Target sequence (PsbP, from Cyanobacteriota): MKRLFLLLLAGIAVSACSPGESVSQSTPSPASPTPLPSLPPPPTPLASPSPASPVSQTYRDPKGQFEISFPRGYTHKGTGTGVAFVSADQGFAGAVDYGSAEGSQLTSEQLETALKTEYQTRLQEVTWQATKVQPDGSVRIDWVGKDNNNNTLDAVSIVEQRGNTIYVLNLLGVNQPYQNYNQDAEAIVNSYRIQPGSPASPAPNASPASPQSSLQSPASQNSQDSQN

Starting nanobody (VHH, 120 residues): EVQLVESGGGLVQPGGSLRLSCTTSTSISDYISTGWYRQAPGKQRELVASILSDDSTYYADSMKGRFTISRDNARNTVFLEMNNLTTEDTAVYYCNAFRFGPGGPITMYWGQGTQVTVSS

In silico complex, binder last:
């Protein structure tokens, strides 16, 4: 039960709840294939005003806390309090994680501070970039960093509280620029729904230069989840 | 702590074959994705193949049809079978594994690498 969200509520807790061990000699050489396309990485960078990638699979949290969808070629795995996902080329990854606010109601600044404090204790280094409170009250935090295995991270975190529950969506370019995955990230964010049986509107919208299709794959119902 | 240990590299002639192995220190079912990368001298590390937790596989286009990734869950081992090798396949080959860390950012682990040399 001791989750990122519980530590966020403390606001003062600096415990390293999840020490990343980087004792392996993994080189920090990112698998960034800047070269001629020996890899089929999806992202060709560009000033293309392309729409978000189509999604092909929907994950529905077994406790009904959220749903989220992924482009083709992604895999995902429920975590009991969220979901983890990764692209086929391993260059883009992320997670949803949620937990109790312990009866607290946090301001956007408190959510930001708690997330930053937690990540500074978990990452080898982190540099905060833009922070924006979004129209729905969620906080978007852009950052770059390194994990304890010398992987470079180019990341967006979206944190919000809904009722007594704090939700964090992390989107990470892993040894790759986040921008190589802009269309995938937009599709994932646009599909993200907190408490989908509720009238609340969860979606932190990427600025849609194009219509967001109502194309959301029906979820296959299936996940075992850890119950409280 | 997660440890990945590669083996099976060596010297092989063009047109030859090798099978690389990567043994993980924890259950392979704990990883959302495992894969093989390579880094030739003076080049960036590049993906060769990945196998996802649902057993789907992905290959870089230049490896498609020549290389096969697979896993043995009982032995906590990921394999790369490499066929019809050319001198352009000479590189250090790295195994990796992707795991979501408790309550935090996703974690990617790397092995130490094994050398493959294709030379006549």
């Amino acid at each position: 039960m001791k989750r990122l969200f519980l530590l966020l509520l403390a606001g003062i807790a600096v415990s390293a709840c999840s020490p990343g061990e980087s004792v392996s000699q993994s080189t920090p050489s990112p698998a960034s294939p800047t070269p001629l396309p020996s890899l089929p990485p999806p992202p060709t960078p560009l000033a293309s005003p392309s729409p978000a990638s189509p999604v092909s699979q929907t994950y529905r949290d077994p406790k009904g806390q959220f749903e989220i969808s992924f482009p083709r070629g992604y895999t995902h795995k429920g975590t009991g309090t969220g979901v983890a996902f990764v692209s086929a080329d391993q260059g883009f990854a992320g997670a949803v994680d949620y937990g109790s606010a312990e009866g607290s109601q946090l301001t956007s600044e408190q959510l930001e501070t708690a997330l930053k404090t937690e990540y500074q204790t978990r990452l080898q280094e982190v540099t905060w970039q833009a922070t924006k409170v979004q129209p729905d009250g969620s906080v978007r935090i852009d950052w770059v960093g390194k994990d304890n295995n010398n992987n470079t991270l180019d990341a967006v975190s979206i944190v919000e509280q809904r009722g007594n529950t704090i939700y964090v969506l992390n989107l990470l370019g892993v040894n790759q620029p986040y921008q190589n995955y802009n269309q995938d990230a937009e599709a994932i964010v646009n599909s993200y729904r907190i408490q989908p049986g509720s009238p609340a509107s969860p979606a932190p919208n990427a600025s849609p230069a194009s219509p967001q299709s109502s194309l959301q794959s029906p979820a296959s119902q299936n996940s075992q989840d850890s119950q409280n | 702590e997660v440890q990945l240990v590669e083996s099976g590299g060596g010297l092989v002639q063009p047109g030859g074959s090798l099978r690389l192995s990567c043994t993980t220190s924890t259950s392979i079912s704990d990883y959302i994705s495992t894969g093989w990368y390579r880094q030739a001298p003076g080049k960036q590390r590049e993906l060769v193949a990945s196998i996802l937790s649902d057993d789907s596989t992905y290959y870089a286009d230049s490896m498609k049809g020549r290389f096969t990734i697979s896993r043995d869950n009982a032995r906590n081992t990921v394999f790369l079978e490499m066929n019809n090798l050319t001198t352009e396949d000479t590189a250090v080959y790295y195994c990796n594994a992707f795991r979501f860390g408790p309550g935090g950012p996703i974690t990617m682990y790397w092995g130490q690498g094994t050398q493959v040399t294709v030379s006549s």

Residues are numbered sequentially along each chain, without an antibody numbering scheme. All structures and changes in binding came from calculation, not experiment.

The site was a stretch of PsbP strands, bordered by loops and a helix carrying Arg122. The nanobody's Ser33, Tyr37, Ser50, Asn96 and Phe98 gathered around the target's loop residue Gln90. Its Ile32, in CDR1, lay on the target's Thr75, His76, Phe85 and Val86, while CDR3 reached the target's Arg122, Asn149, Asn151 and Leu172. This starting sequence was the first working design.

## Step 1: positions 32, 33 and 100

Swapping isoleucine 32 to leucine, serine 33 to arginine and phenylalanine 100 to methionine was predicted to impair binding severely. Ile32 had covered the strands around the target's Val86, Ser33 had hydrogen-bonded to its Gln90, and Phe100 had rested on its Thr79 and Ala84. The variant could not be placed reliably and was dropped. Arginine may have been too long for the space beside Gln90, but no swap was isolated.

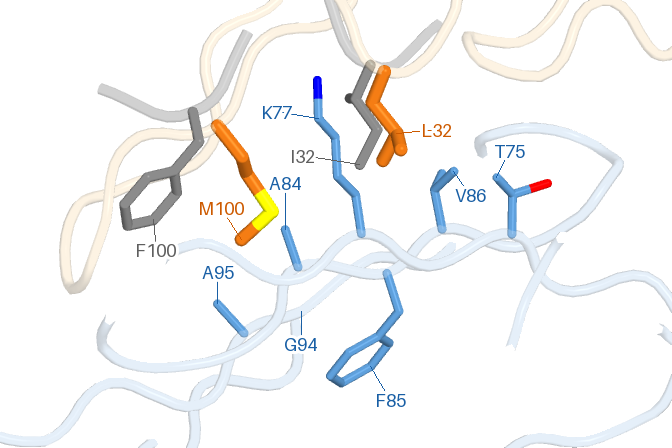
Isoleucine 32 to leucine and phenylalanine 100 to methionine near the target's Thr75, Ala84 and Val86, with old side chains gray, new ones orange and target residues blue. Dashes in these pictures mark polar contacts in a single prediction; the text follows the consensus of the predictions, so the two can differ.

## Step 2: position 107

Threonine 107 to alanine, in CDR3, was predicted to be neutral. The threonine had only grazed the target's Asn149, and the alanine made no lasting contact, although the pose moved. This side chain apparently contributed little, and threonine stayed.

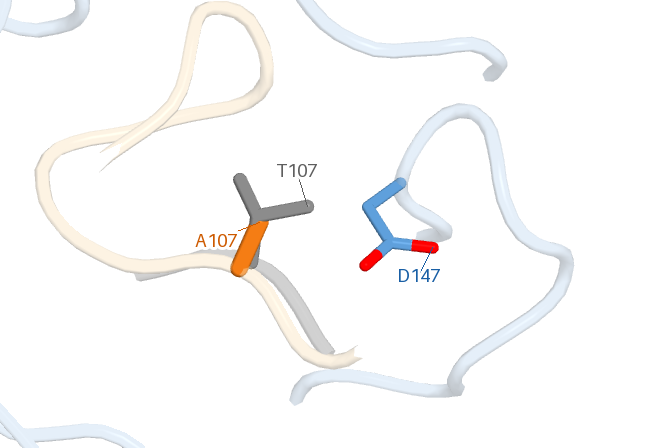
Threonine 107 to alanine near the target's Asp147, with the old binder overlaid on the new pose.

## Step 3: positions 32, 33 and 105

The calculation strongly disfavored isoleucine 32 to serine, serine 33 to glycine and proline 105 to aspartate together. No dependable pose emerged, and none was kept. Serine offered less nonpolar surface to the target's strands, and glycine lacked the hydroxyl that had bonded to its Gln90. Either loss could have mattered, as could a new charge where Pro105 had brushed the target's Arg122.

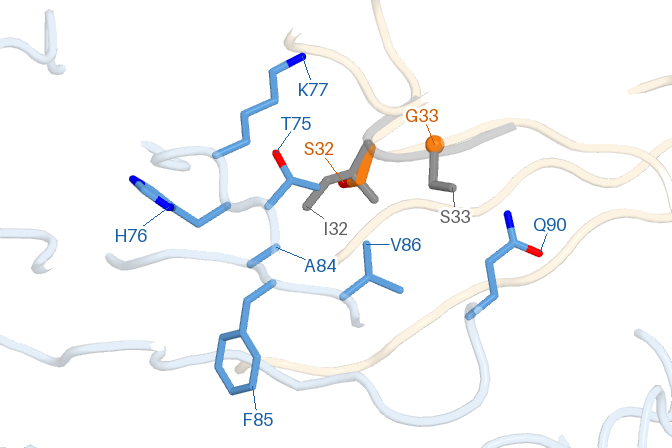
Isoleucine 32 to serine and serine 33 to glycine, overlaid on the earlier pose near the target's Thr75, Val86 and Gln90.

## Step 4: position 50

On its own, serine 50 to tryptophan was expected to reduce affinity sharply. This CDR2 serine had hydrogen-bonded to the backbone of the target's Ala88 and sat against its Gln90. With tryptophan the binding mode became uncertain, probably because the large ring could neither fit against the loop nor replace the hydroxyl's bond. Serine was retained.

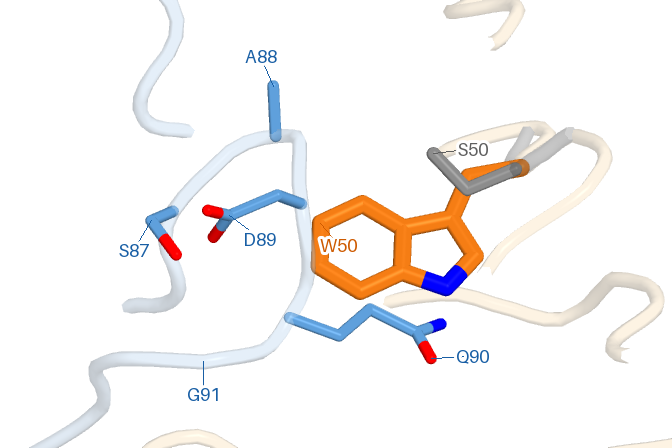
Serine 50 to tryptophan, overlaid on the earlier pose beside the target's Ala88, Asp89 and Gln90.

## Step 5: positions 32, 58 and 98

A variant with isoleucine 32 to leucine, tyrosine 58 to glutamine and phenylalanine 98 to lysine scored far below the working design. It had no trustworthy pose and was discarded. Besides Ile32's strand contacts, Tyr58 had leaned on the target's Ala88, and Phe98 had nestled among its Val86, Gln90, Ala93 and Val174. A charge in that largely nonpolar patch was a plausible cause, though the other swaps could have contributed.

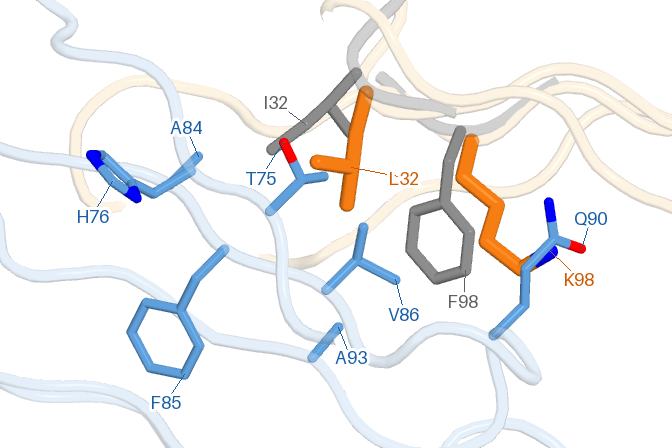
Isoleucine 32 to leucine and phenylalanine 98 to lysine, overlaid on the earlier pose near the target's Thr75, Val86, Gln90 and Ala93.

## Step 6: position 104

Glycine 104 to alanine was predicted to improve binding. The contacts did not explain this: the glycine had skimmed the target's Arg122, and the alanine had no consistent partner. Alanine allows fewer backbone conformations, so it may have steadied CDR3. It entered the working design.

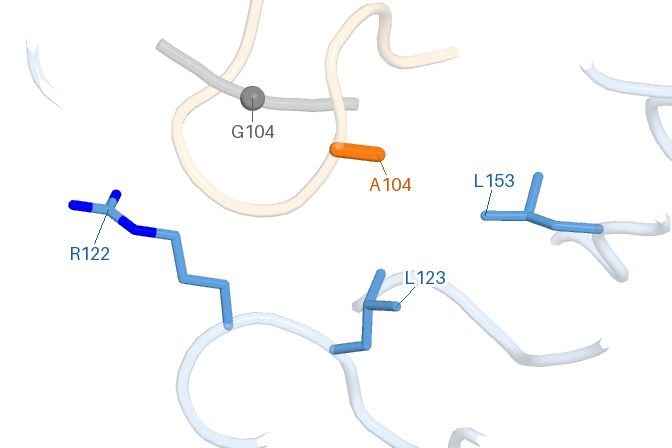
Glycine 104 to alanine near the target's Arg122, Leu123 and Leu153.

## Step 7: position 105

Proline 105 to leucine was expected to enhance affinity greatly. The proline had made only glancing contact with the target's Tyr119, Asn170 and Leu172, whereas leucine packed against its Tyr119, Arg122 and Trp143. The binder's Gly103 also gained a backbone hydrogen bond to Tyr119, and its Ala104 settled on the target's Ala95 and Val168, although Met108 left the target's Val174.

Leucine's longer nonpolar side chain probably suited the aromatic rings and the arginine's hydrocarbon stem, and removing the proline ring may have let the loop seat better. The swap was carried forward.

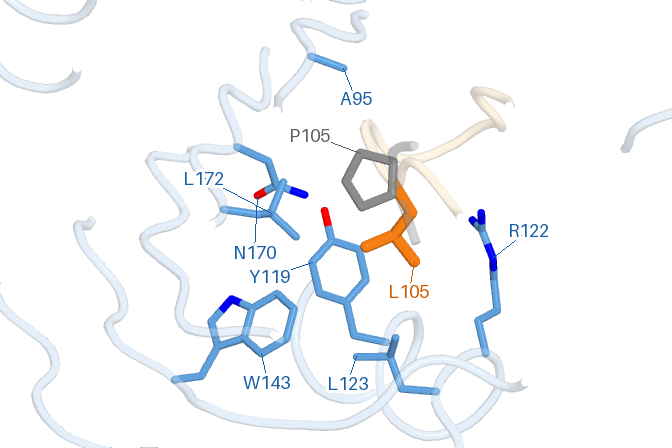
Proline 105 to leucine among the target's Tyr119, Arg122 and Trp143.

## Step 8: positions 100, 101 and 108

Together, phenylalanine 100 to glycine, glycine 101 to serine and methionine 108 to isoleucine were predicted to be beneficial. Position 100 gave up its packing on the target's Thr79 and Ala84, but Ser101 hydrogen-bonded to the target's Arg122, which glycine had hardly reached. Ile108 kept the backbone bond to the target's Asn149, lost the one to Asn151 while still lying against it, and added contact with Val174.

The pose shifted, bringing the binder's Ile106 onto the target's Leu172. The binder's Leu105, Thr107 and Tyr109 parted from the target's Trp143, Asp147 and Asn149, respectively. The gains apparently outweighed the losses, though no single swap could be credited. All three joined the working design.

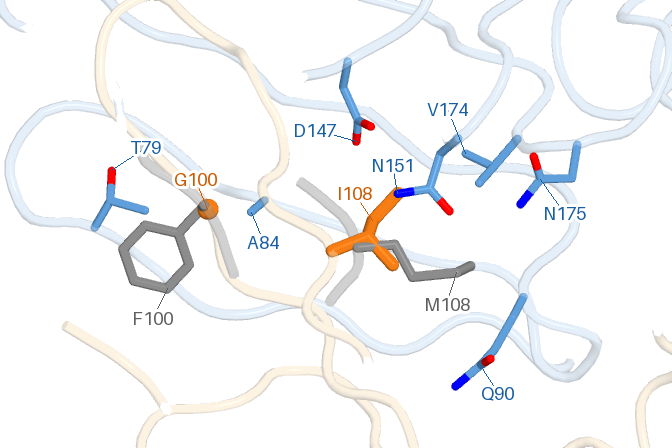
Methionine 108 to isoleucine and phenylalanine 100 to glycine near the target's Thr79, Ala84, Asn151 and Val174.

## Step 9: position 106

Isoleucine 106 to leucine scored level with the working design. Both CDR3 side chains covered the target's Gly94, with leucine touching Ala93 in place of Leu172. One nonpolar contact seemingly made up for the other, and isoleucine remained.

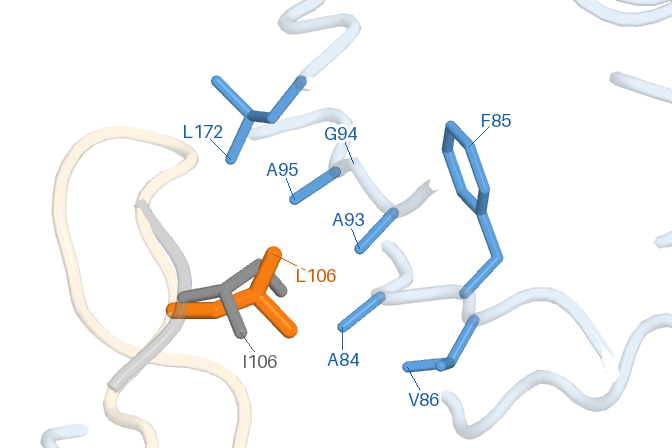
Isoleucine 106 to leucine near the target's Ala93, Gly94 and Leu172.

## Step 10: positions 33, 103 and 105

Combining serine 33 to tyrosine, glycine 103 to phenylalanine and leucine 105 to histidine was predicted to be highly deleterious. The variant found no convincing placement and was set aside. Ser33 had bonded to the target's Gln90, Gly103's backbone to its Asp97 and Tyr119, and Leu105 had lain against its Tyr119 and Arg122. Crowding at Gln90 or a more polar residue at 105 could have been responsible, but the three effects were inseparable.

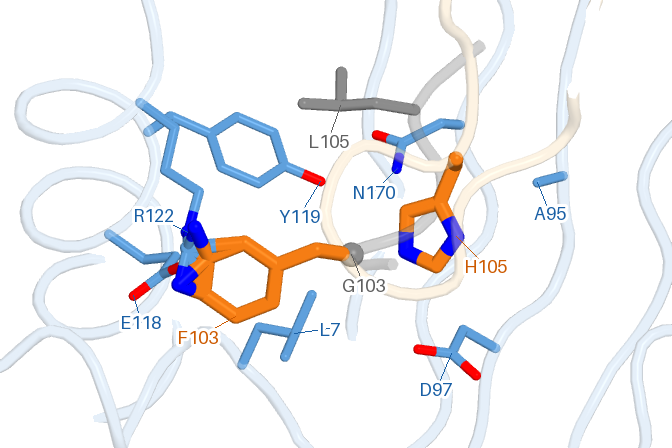
Glycine 103 to phenylalanine and leucine 105 to histidine near the target's Asp97, Tyr119 and Arg122.

## Step 11: position 103

The calculation neither favored nor disfavored glycine 103 to leucine. The backbone bonds to the target's Asp97 and Tyr119 survived, the new side chain met its Phe5, Leu8 and Glu118, and the binder's Ala104 picked up the target's Val96. Why the added packing brought no gain was unclear, but the backbone seemed to matter most here. Glycine was kept.

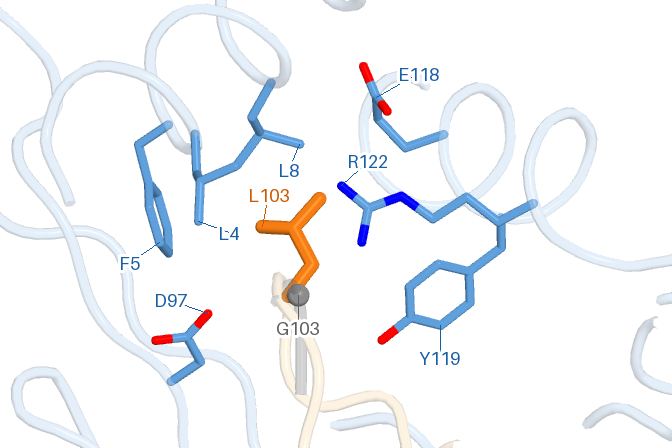
Glycine 103 to leucine near the target's Phe5, Leu8, Asp97, Glu118 and Tyr119.

## Step 12: position 34

Threonine 34 to serine, in CDR1, was expected to leave affinity unchanged. Both residues only brushed the target's Gln90, so the lost methyl group presumably did little at the interface. The swap was not adopted.

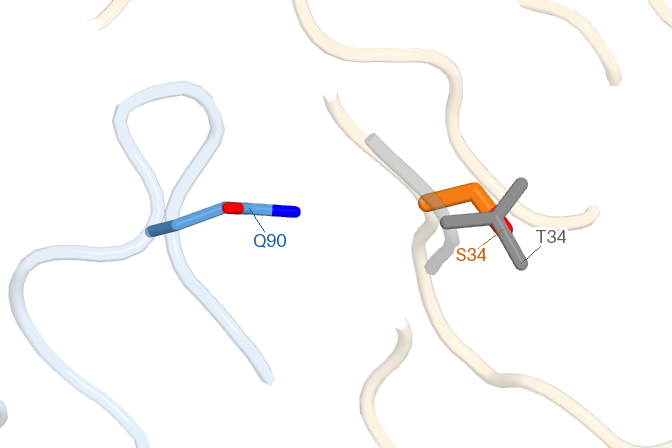
Threonine 34 to serine near the target's Gln90.

## Step 13: position 52

Leucine 52 to threonine, in CDR2, scored about the same as the working design. The shorter side chain still touched the target's Thr75 but no longer its Ala88, and the binder's Ser53 lost a hydrogen bond to Thr75. These contacts appeared dispensable, though leucine stayed.

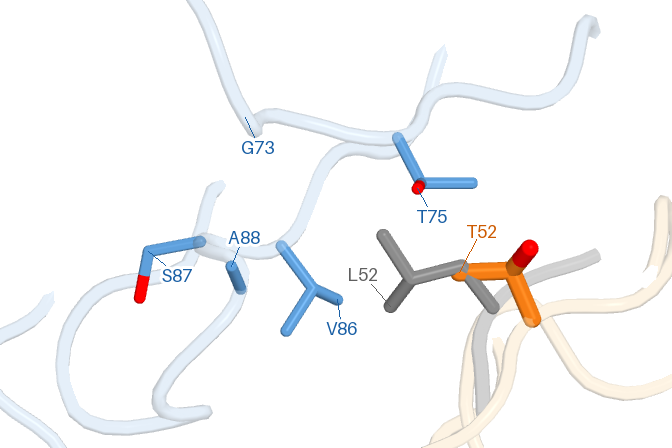
Leucine 52 to threonine near the target's Thr75 and Ala88.

## Step 14: position 30

Aspartate 30 to tyrosine was predicted to have little effect on binding. Neither CDR1 side chain did more than graze the target's Lys77, which suggested that the aspartate had supplied no important charge pairing. The working design was unchanged.

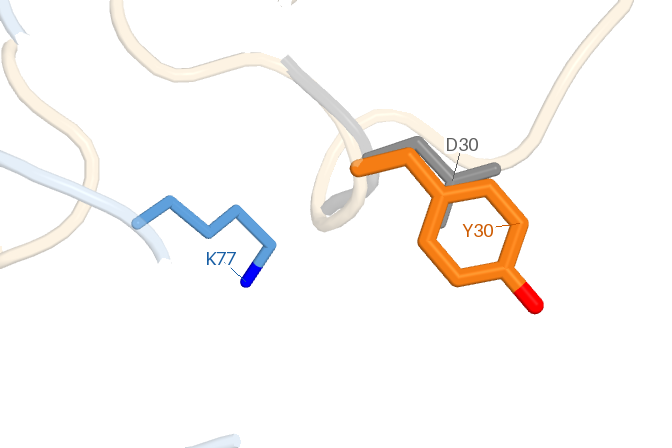
Aspartate 30 to tyrosine near the target's Lys77.

## Step 15: position 29

For serine 29 to glutamine, the predicted effect was neutral. Both residues hydrogen-bonded to the target's Lys77 through their backbone, which likely explained why the side chain made no difference. Serine remained in place.

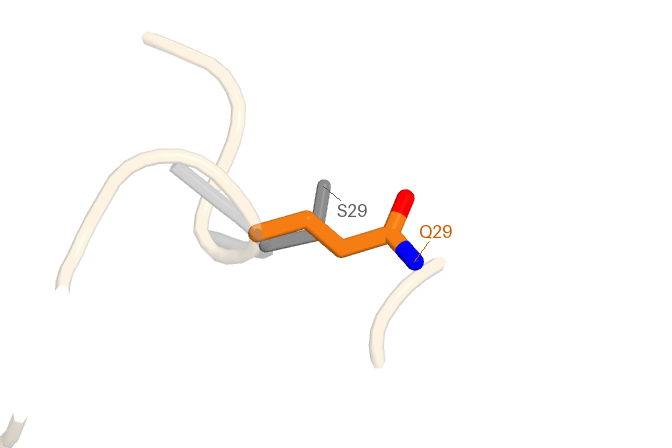
Serine 29 to glutamine, with no target residue close enough to be drawn.

## Step 16: position 32

Isoleucine 32 to threonine scored on a par with the working design. In a shifted pose, threonine kept the packing on the target's Thr75, Ala84 and Val86 and added His76, Lys77 and Phe85. Its backbone bonded to Thr75, as did that of the binder's Ser53. Threonine branches at the same carbon as isoleucine, which may have preserved the fit. Leucine and serine lack that branch, but were tried only alongside other swaps. Isoleucine was retained.

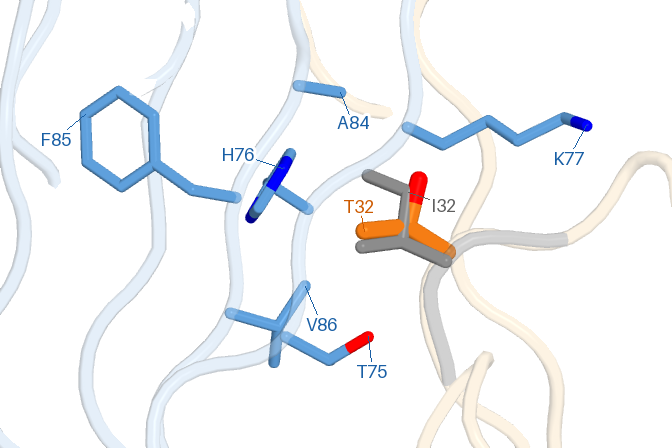
Isoleucine 32 to threonine near the target's Thr75, Ala84 and Val86, with the old binder overlaid on the new pose.

## Step 17: position 58

Tyrosine 58 to histidine was not expected to alter affinity appreciably. Both CDR2 rings lay against the target's Ala88 and Asp89, so the smaller flat side chain evidently sufficed. The swap was not carried forward.

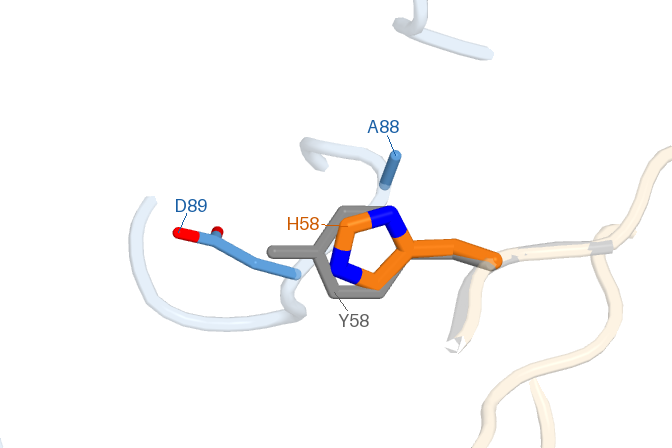
Tyrosine 58 to histidine against the target's Ala88 and Asp89.

## What the predictions favored

The best design came from step 8 and scored far above the start, with a confidently modelled interface. Its five swaps all lay in CDR3: phenylalanine 100 to glycine, glycine 101 to serine, glycine 104 to alanine, proline 105 to leucine and methionine 108 to isoleucine.

Final sequence: EVQLVESGGGLVQPGGSLRLSCTTSTSISDYISTGWYRQAPGKQRELVASILSDDSTYYADSMKGRFTISRDNARNTVFLEMNNLTTEDTAVYYCNAFRGSPGALITIYWGQGTQVTVSS

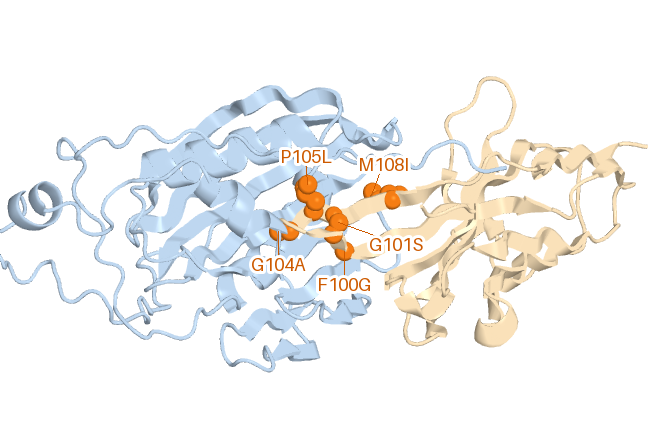
The whole final complex, with the target pale blue, the binder pale orange and side chains that differ from the start as orange spheres.

Around the target's Gln90, the predictions favored keeping the binder's small Ser33 and Ser50, the hydrogen-bonding Tyr37 and Asn96, and the aromatic Phe98. On the neighboring strands, a branched isoleucine or threonine served at binder position 32.

In CDR3 they favored alanine at 104, which ended up against the target's Ala95, Val168 and Asn170, and above all leucine at 105, against its Tyr119 and Arg122. Backbone bonds from 102 and 103 and aliphatic side chains at 106 and 108 accompanied these. Gly100, Ser101 with its bond to the target's Arg122, and Ile108 were supported only as a set. The swaps tried at binder positions 29, 30, 34, 52 and 107, and histidine at 58, made little predicted difference.

The clearest thing to avoid was bulk at binder position 50. Replacing Ser33, putting a charge at 98 or making 105 polar also looked risky, although each was disfavored only in combination with other swaps.